The binder covers a largely nonpolar patch on SecB, a protein-export chaperone, here from Kangiellaceae. The patch lies where a helical stretch meets a strand, with loops and charged side chains around its rim. Every structure and binding outcome here comes from prediction, not measurement.

The target sequence: MAEQDQNIGNNSEQKVDTPEGAQLQIQTVYAKDVSFEAPNSPEIFLEQYKPSIDVNLNNKVKDLDNNSYEVELQVTITAKNGEKTAYITEVKYGGVFGIKGLEDEVRNRMLRTFCCEQLLPYVREAISETIARGGFPRFTLQPINFNALYEQAMQQAQQQQAGQGEANA

The starting design, a 75-residue minibinder: SKKLEDMSEKELIKAIFDRLDKLKPYGPASFYIAVDMLQLLPPGKRSEKIRGLERRLRAHGIDPEKFIKEMDNMV

The predicted pose of the binder on its target:
Amino acid sequence: MAEQDQNIGNNSEQKVDTPEGAQLQIQTVYAKDVSFEAPNSPEIFLEQYKPSIDVNLNNKVKDLDNNSYEVELQVTITAKNGEKTAYITEVKYGGVFGIKGLEDEVRNRMLRTFCCEQLLPYVREAISETIARGGFPRFTLQPINFNALYEQAMQQAQQQQAGQGEANA
Amino acid sequence: SKKLEDMSEKELIKAIFDRLDKLKPYGPASFYIAVDMLQLLPPGKRSEKIRGLERRLRAHGIDPEKFIKEMDNMV
């Protein structure tokens, strides 16, 4: 039942499992940019609203030293009603994450996937609120597959490195 | 499927990240669960770390057998 120290009689060496492995913390989350443009208001409100929605997403990671990293998540929504732009909104959030005890590749993947996922609810809320302030029907950002985006970005980076290597040789 | 104890490092990384995508319903608990899953990567104490993950999941009302079986099935 009870776990006991197994180093009885050992002078300085003890069977103490020193914690090794991952540590992950969110330290702070903040908006960096929130913008909204509606270039065809008020006239767009006189038309039947049947928008096509384009979603563009970008993320960035910045090393802040001391095992801290800023992850930025930027989402741009463009709504077109027919050929007219109803609105363009762009939301950028940052988050500072403490992360240690991981190999570089695993750490970078965590930052661009799991850590981005932690920012997404803040971005989603800001987008919905801003669009509603513009007088447009509620829009809720859909779930994002950050693993798929990460894998795609890694494949594109490898292709670009191979192409640049050939050009520079 | 393959048990977590028997996975290679590459297989375990895939299983962890595929499972991380599905942690959204667990809210703030997802951070603690993510840390516990990452603790599986060093091979020396994997069985112990799996039990720690199970305790974490149970503490948050998550069925550990189902959760871990889903990870097993990702390989």
């Amino acid at each position: 039942m009870a776990e006991q120290d197994q180093n009885i009689g050992n002078n300085s060496e003890q069977k103490v499992d020193t914690p090794e492995g991952a540590q992950l913390q969110i330290q702070t989350v903040y908006a960096k940019d929130v913008s909204f443009e509606a270039p065809n208001s008020p006239e767009i409100f006189l038309e039947q609203y049947k928008p096509s929605i384009d979603v563009n997403l970008n993320n960035k990671v910045k090393d802040l030293d001391n095992n801290s990293y800023e992850v930025e998540l930027q989402v741009t929504i463009t709504a077109k009603n027919g050929e007219k732009t109803a609105y363009i909104t762009e939301v950028k959030y940052g988050g500072v994450f403490g992360i240690k005890g991981l190999e570089d590749e695993v750490r970078n993947r965590m930052l661009r996937t799991f850590c981005c996922e932690q920012l997404l609810p803040y971005v989603r809320e800001a987008i919905s609120e801003t669009i509603a302030r513009g007088g447009f029907p509620r829009f809720t950002l859909q779930p994002i597959n950050f693993n798929a985006l990460y894998e795609q970005a890694m494949q594109q980076a490898q292709q670009q490195q191979a192409g640049q290597g050939e050009a520079n040789a | 499927s393959k048990k977590l104890e028997d996975m290679s490092e590459k297989e375990l990384i895939k299983a962890i990240f595929d499972r991380l995508d599905k942690l959204k319903p667990y809210g703030p608990a997802s951070f603690y669960i993510a840390v516990d899953m990452l603790q599986l990567l060093p091979p020396g104490k994997r069985s112990e770390k799996i039990r720690g993950l199970e305790r974490r999941l149970r503490a948050h009302g998550i069925d550990p057998e189902k959760f871990i079986k889903e990870m097993d099935n990702m390989v």

The target's helical face presents Val106, Arg109, Met110 and Phe114, and the adjacent strand adds Leu24 and Ile26. The binder's first helix lies along that face, while its second reaches across to the strand. Each design is made from and compared with the reference, meaning the best design so far, initially the starting one.

## Design 1: P42Q

With P42Q, in the loop after the binder's second helix, the modelled interaction gets much stronger. The proline has no lasting contact with SecB, whereas glutamine rests against target Gly21 and hydrogen-bonds to the backbone of target Gly101. Glycine leaves its backbone accessible, so the amide probably helps by fastening this edge of the interface. This design becomes the reference.

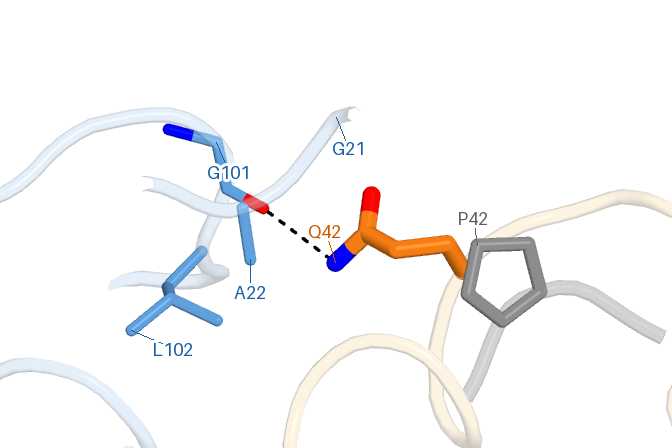
P42Q, with the old side chain in gray, the new one in orange, and target Gly21, Ala22, Gly101 and Leu102 in blue. These views use one predicted model apiece and draw its polar contacts as dashes; some don't hold up in repeat predictions, and the text doesn't count them.

## Design 2: F17Y/Q42V

The F17Y/Q42V design is expected to be a much weaker binder. In the reference, Phe17 on the first helix lies against target Val106, Arg109 and Met110. Tyrosine adds a hydroxyl there, while valine removes the amide that reaches target Gly101. The variant cannot be placed reliably on SecB, and this pair does not separate the two effects.

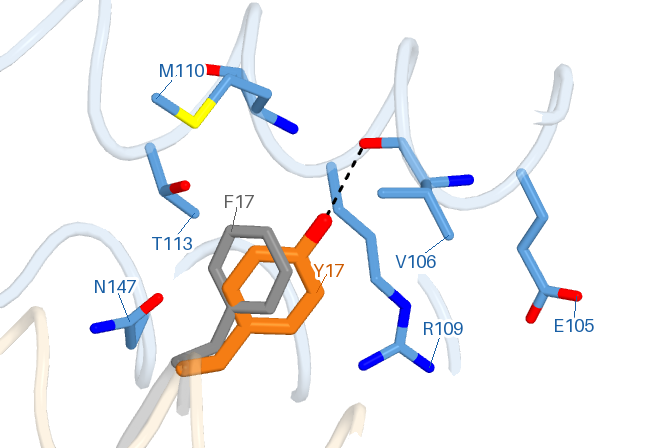
F17Y beside target Val106, Arg109, Met110 and Thr113.

## Design 3: L38N

L38N, on the second helix, makes the modelled interaction far weaker. Binder Leu38 sits against target Leu102 and Met110, and with asparagine no dependable binding arrangement emerges. A likely reason is that a polar amide gives up its water poorly between such nonpolar neighbours.

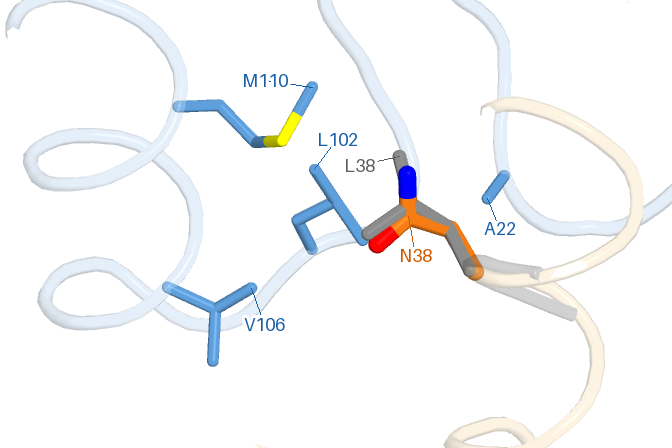
L38N laid onto the reference pose, with target Ala22, Leu102, Val106 and Met110.

## Design 4: F17K

The mutation F17K gives a much weaker predicted binder. The ring's packing against target Val106, Arg109 and Met110 gives way to an uncertain placement. Lysine lacks that broad nonpolar face and would bring positive charge near Arg109, either of which could contribute.

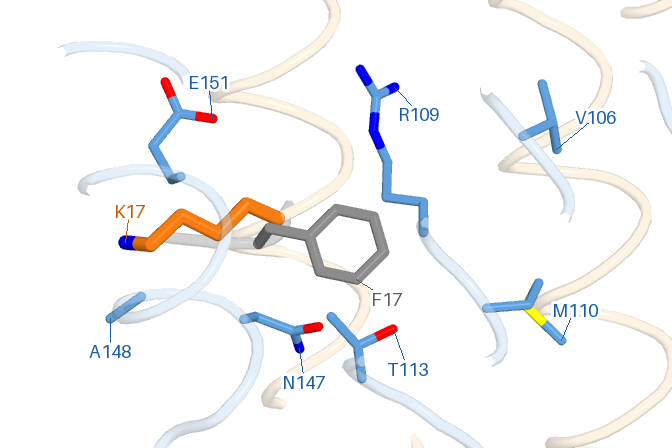
F17K with target Val106, Arg109, Met110 and Asn147.

## Design 5: D21L

With D21L, on the first helix, the modelled interaction gets weaker. Both side chains touch target Asn147. Elsewhere, binder Val35 and Gln39 gain contact with target Gln23 and Gly21 respectively, while binder Ile13 loses target Val106. Leucine may suit this polar rim less well, but these mixed changes offer no clear explanation.

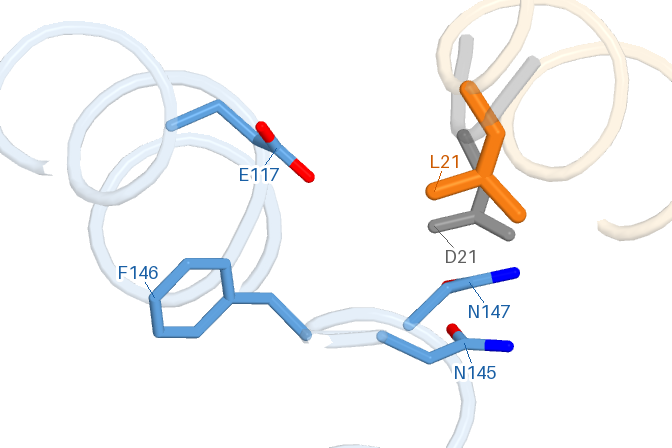
D21L near target Glu117, Asn145, Phe146 and Asn147.

## Design 6: Q42F

Q42F is expected to make a weaker binder. The ring trades glutamine's backbone hydrogen bond for packing against target Gln23, Leu24, Ile99, Lys100, Leu102 and Met110, and the binder shifts. Its Asp21 and Leu38 pick up contacts, but its Phe17 leaves target Val106 and its Leu20 leaves target Met110 and Phe114. The extra packing at the loop seems to come at the expense of the first helix.

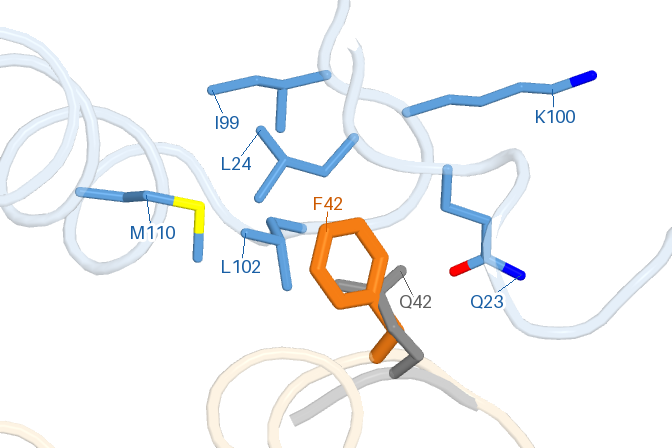
Q42F, with the old binder laid onto the new pose, among target Gln23, Leu24, Ile99, Lys100, Leu102 and Met110.

## Design 7: F17Q

Under F17Q, the modelled interaction gets far weaker, and the binder has no trustworthy position on the target. Glutamine is neutral, so charge repulsion cannot be the whole story at binder position 17. The simpler inference is that target Val106, Met110 and the aliphatic stem of Arg109 favor a nonpolar partner.

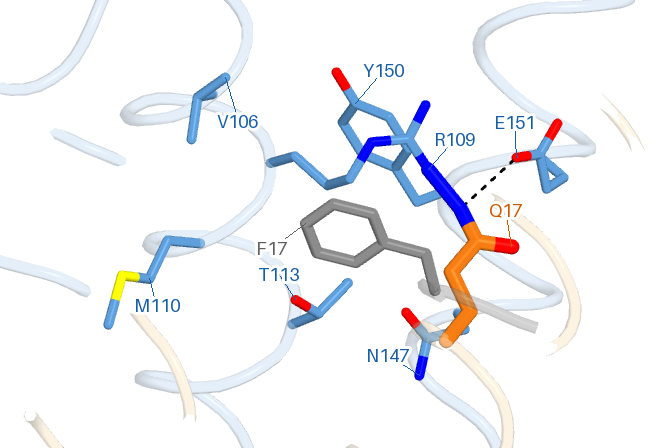
F17Q alongside target Val106, Arg109, Met110 and Tyr150.

## Design 8: I13Y/Q42V

Combining I13Y/Q42V yields a weaker predicted binder. On the first helix, Ile13 touches target Val106; tyrosine keeps that contact and adds packing and hydrogen bonds with target Glu105 and Arg109. Binder Val42, however, only grazes target Ala22 and Gly101, and binder Asp18 loses a hydrogen bond to target Asn147. Losing glutamine's backbone bond may outweigh the additions, though neither mutation is tested alone.

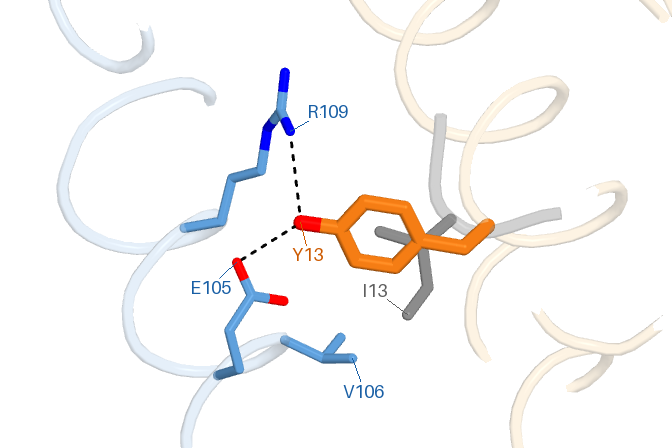
I13Y with target Glu105, Val106 and Arg109.

## Design 9: E9K

With E9K, early in the first helix, the modelled interaction gets stronger. Binder Glu9 sits close to target Glu103, like charge facing like charge, whereas lysine forms a salt bridge with it. Turning repulsion into attraction plausibly accounts for the gain. The reference now carries E9K/P42Q.

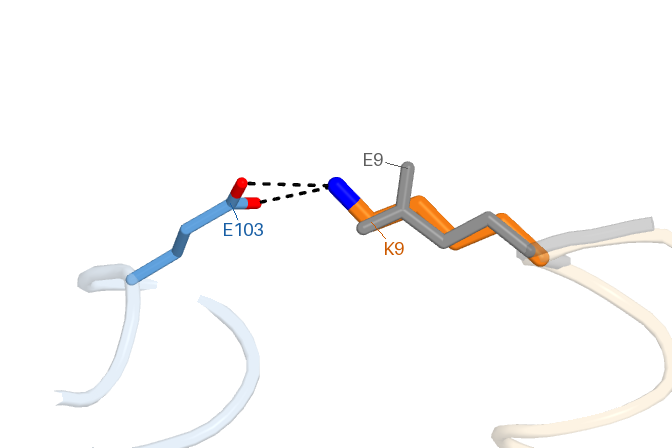
E9K opposite target Glu103.

## Design 10: K24G

K24G leaves the modelled interaction about the same. Binder Lys24, at the other end of the first helix, forms a salt bridge with target Glu117, while glycine makes no persistent contact. This bridge apparently adds little, perhaps because water competes for both charges. The reference keeps lysine.

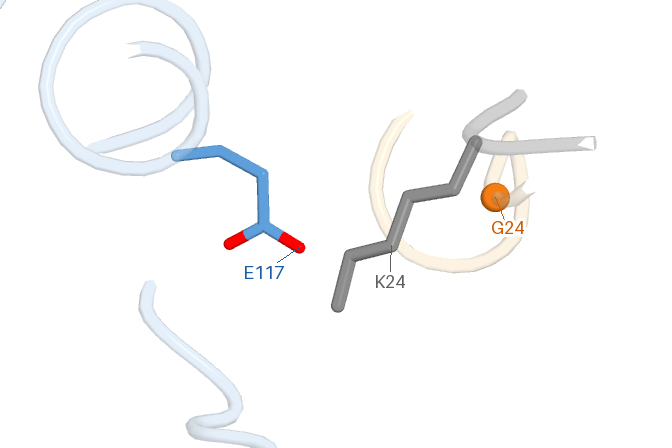
K24G opposite target Glu117.

## Design 11: F31M

The F31M design is expected to bind about as well as the reference. From the second helix, methionine reaches the same target residues as phenylalanine: Leu24, Gln25, Ile26, Phe114 and Gln118. A flexible nonpolar chain seems an adequate substitute for the ring here. The reference is unchanged.

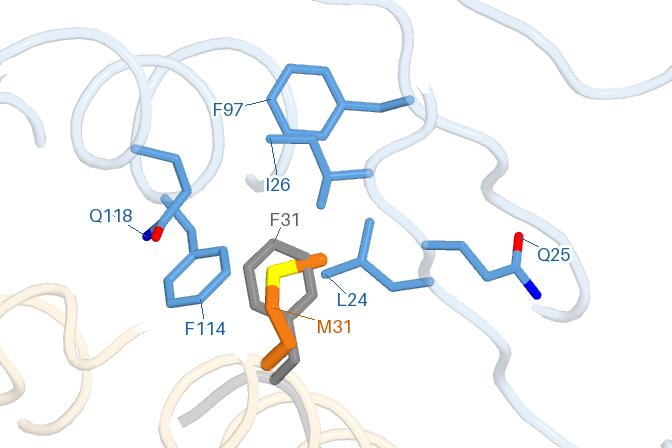
F31M among target Leu24, Gln25, Ile26, Phe97, Phe114 and Gln118.

## Design 12: F17Y/Q39N

For F17Y/Q39N, the modelled interaction gets much weaker, with no convincing docked arrangement. Binder Gln39, on the second helix, hydrogen-bonds to the backbone of target Ala22, which the shorter asparagine might not reach. Both designs containing F17Y fare badly, casting suspicion on a hydroxyl at Phe17's nonpolar site, but each carries another mutation.

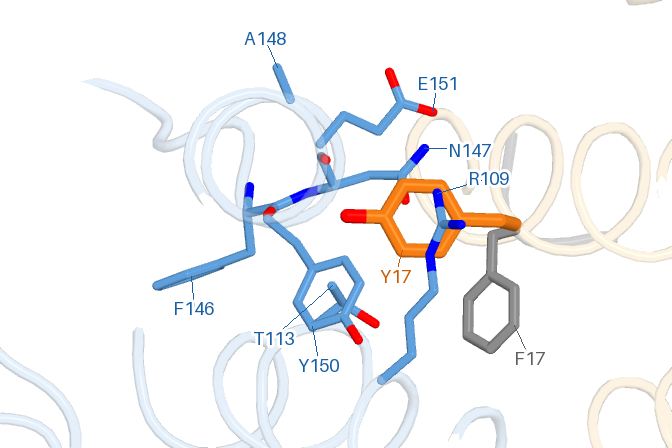
F17Y laid onto the reference pose, with target Arg109, Thr113, Phe146, Asn147 and Tyr150.

## Design 13: L38W

L38W is expected to give a far weaker binder, and its placement is unreliable. Tryptophan is hydrophobic but probably too bulky for the space leucine occupies against target Leu102 and Met110. Taken with L38N, this suggests that the site selects for both size and nonpolar character.

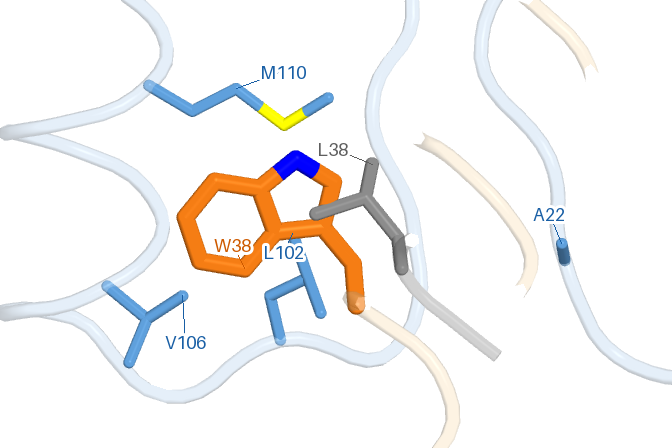
L38W beside target Ala22, Leu102, Val106 and Met110.

## Design 14: L20K

L20K, on the first helix, weakens the modelled interaction greatly. Binder Leu20 covers target Met110 and Phe114, while the lysine variant finds no well-defined seat. Keeping the old arrangement would presumably mean burying a charge against those nonpolar side chains.

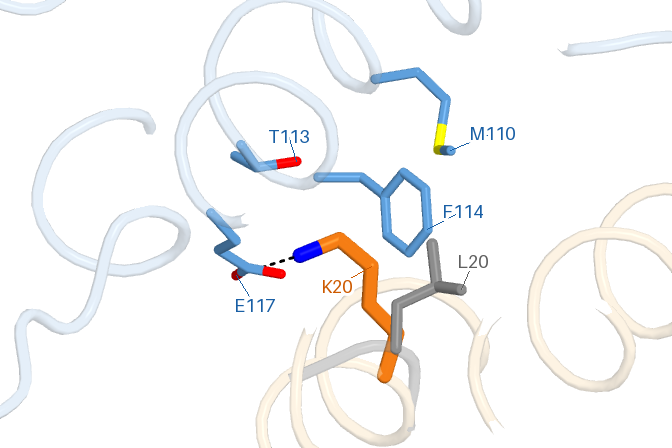
L20K with target Met110, Thr113, Phe114 and Glu117.

## Design 15: R56P

With R56P, in the binder's third helix, the modelled interaction gets weaker. Neither residue touches SecB consistently, so contacts do not explain the result. Proline lacks the backbone NH used in helical hydrogen bonding and may disturb the binder's own fold.

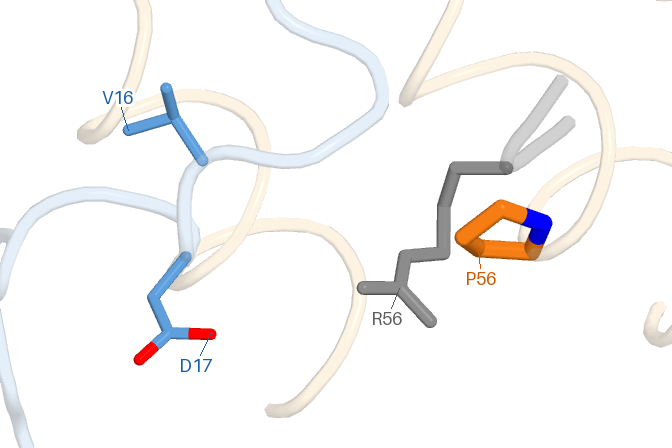
R56P with target Val16 and Asp17.

## Design 16: D21P/F31V

The D21P/F31V design is expected to be a stronger binder. Position 21 only brushes the target, at Asn145 and Asn147 before and at Glu117 and Asn147 after. Binder Val31 keeps target Leu24, Ile26 and Phe114 but gives up Gln25 and Gln118.

The binder also shifts. Target Asn147 now hydrogen-bonds to the backbone of binder Phe17 instead of to binder Asp18, which no longer sits near the like charge of target Glu151. That reseating may explain the gain, but neither mutation can be credited alone. Both are carried forward.

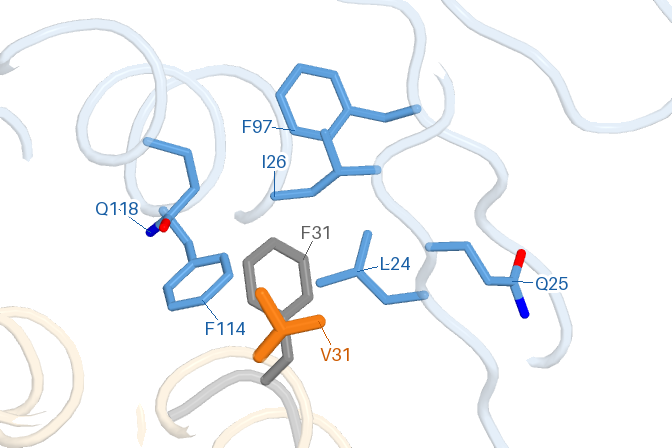
F31V among target Leu24, Gln25, Ile26, Phe97, Phe114 and Gln118.

## What the predictions favor

The best design overall is design 16, carrying E9K/D21P/F31V/P42Q. Its interface is confidently modelled, and it is expected to be a much stronger binder than the starting design.

Its sequence: SKKLEDMSKKELIKAIFDRLPKLKPYGPASVYIAVDMLQLLQPGKRSEKIRGLERRLRAHGIDPEKFIKEMDNMV

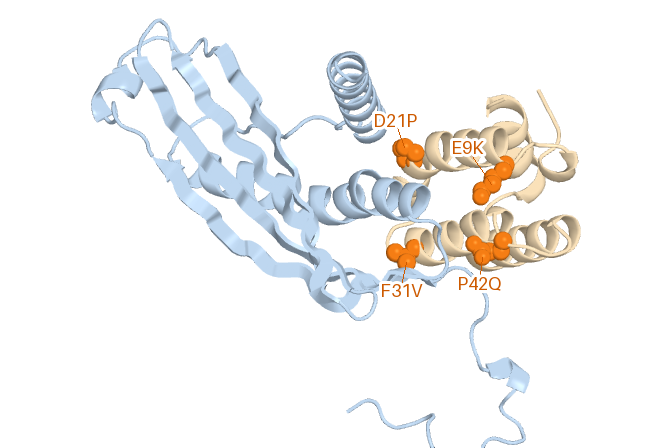
The whole final complex, with the target pale blue, the binder pale orange and side chains that differ from the start as orange spheres.

The predictions favor a closely fitted nonpolar core: binder Phe17, Leu20 and Leu38 surrounding target Met110 and extending to Val106, Phe114 and Leu102. Binder position 31 is more permissive, accepting phenylalanine, methionine or, alongside Pro21, valine against the target strand.

At the rim, they favor glutamine at binder position 42 to reach the backbone of target Gly101, and a positive charge at position 9 opposite target Glu103. The salt bridge from binder Lys24 appears dispensable. They disfavor polar or charged side chains in the core, large aromatic rings at positions 38 and 42, leucine at 21, and proline at 56 in the third helix.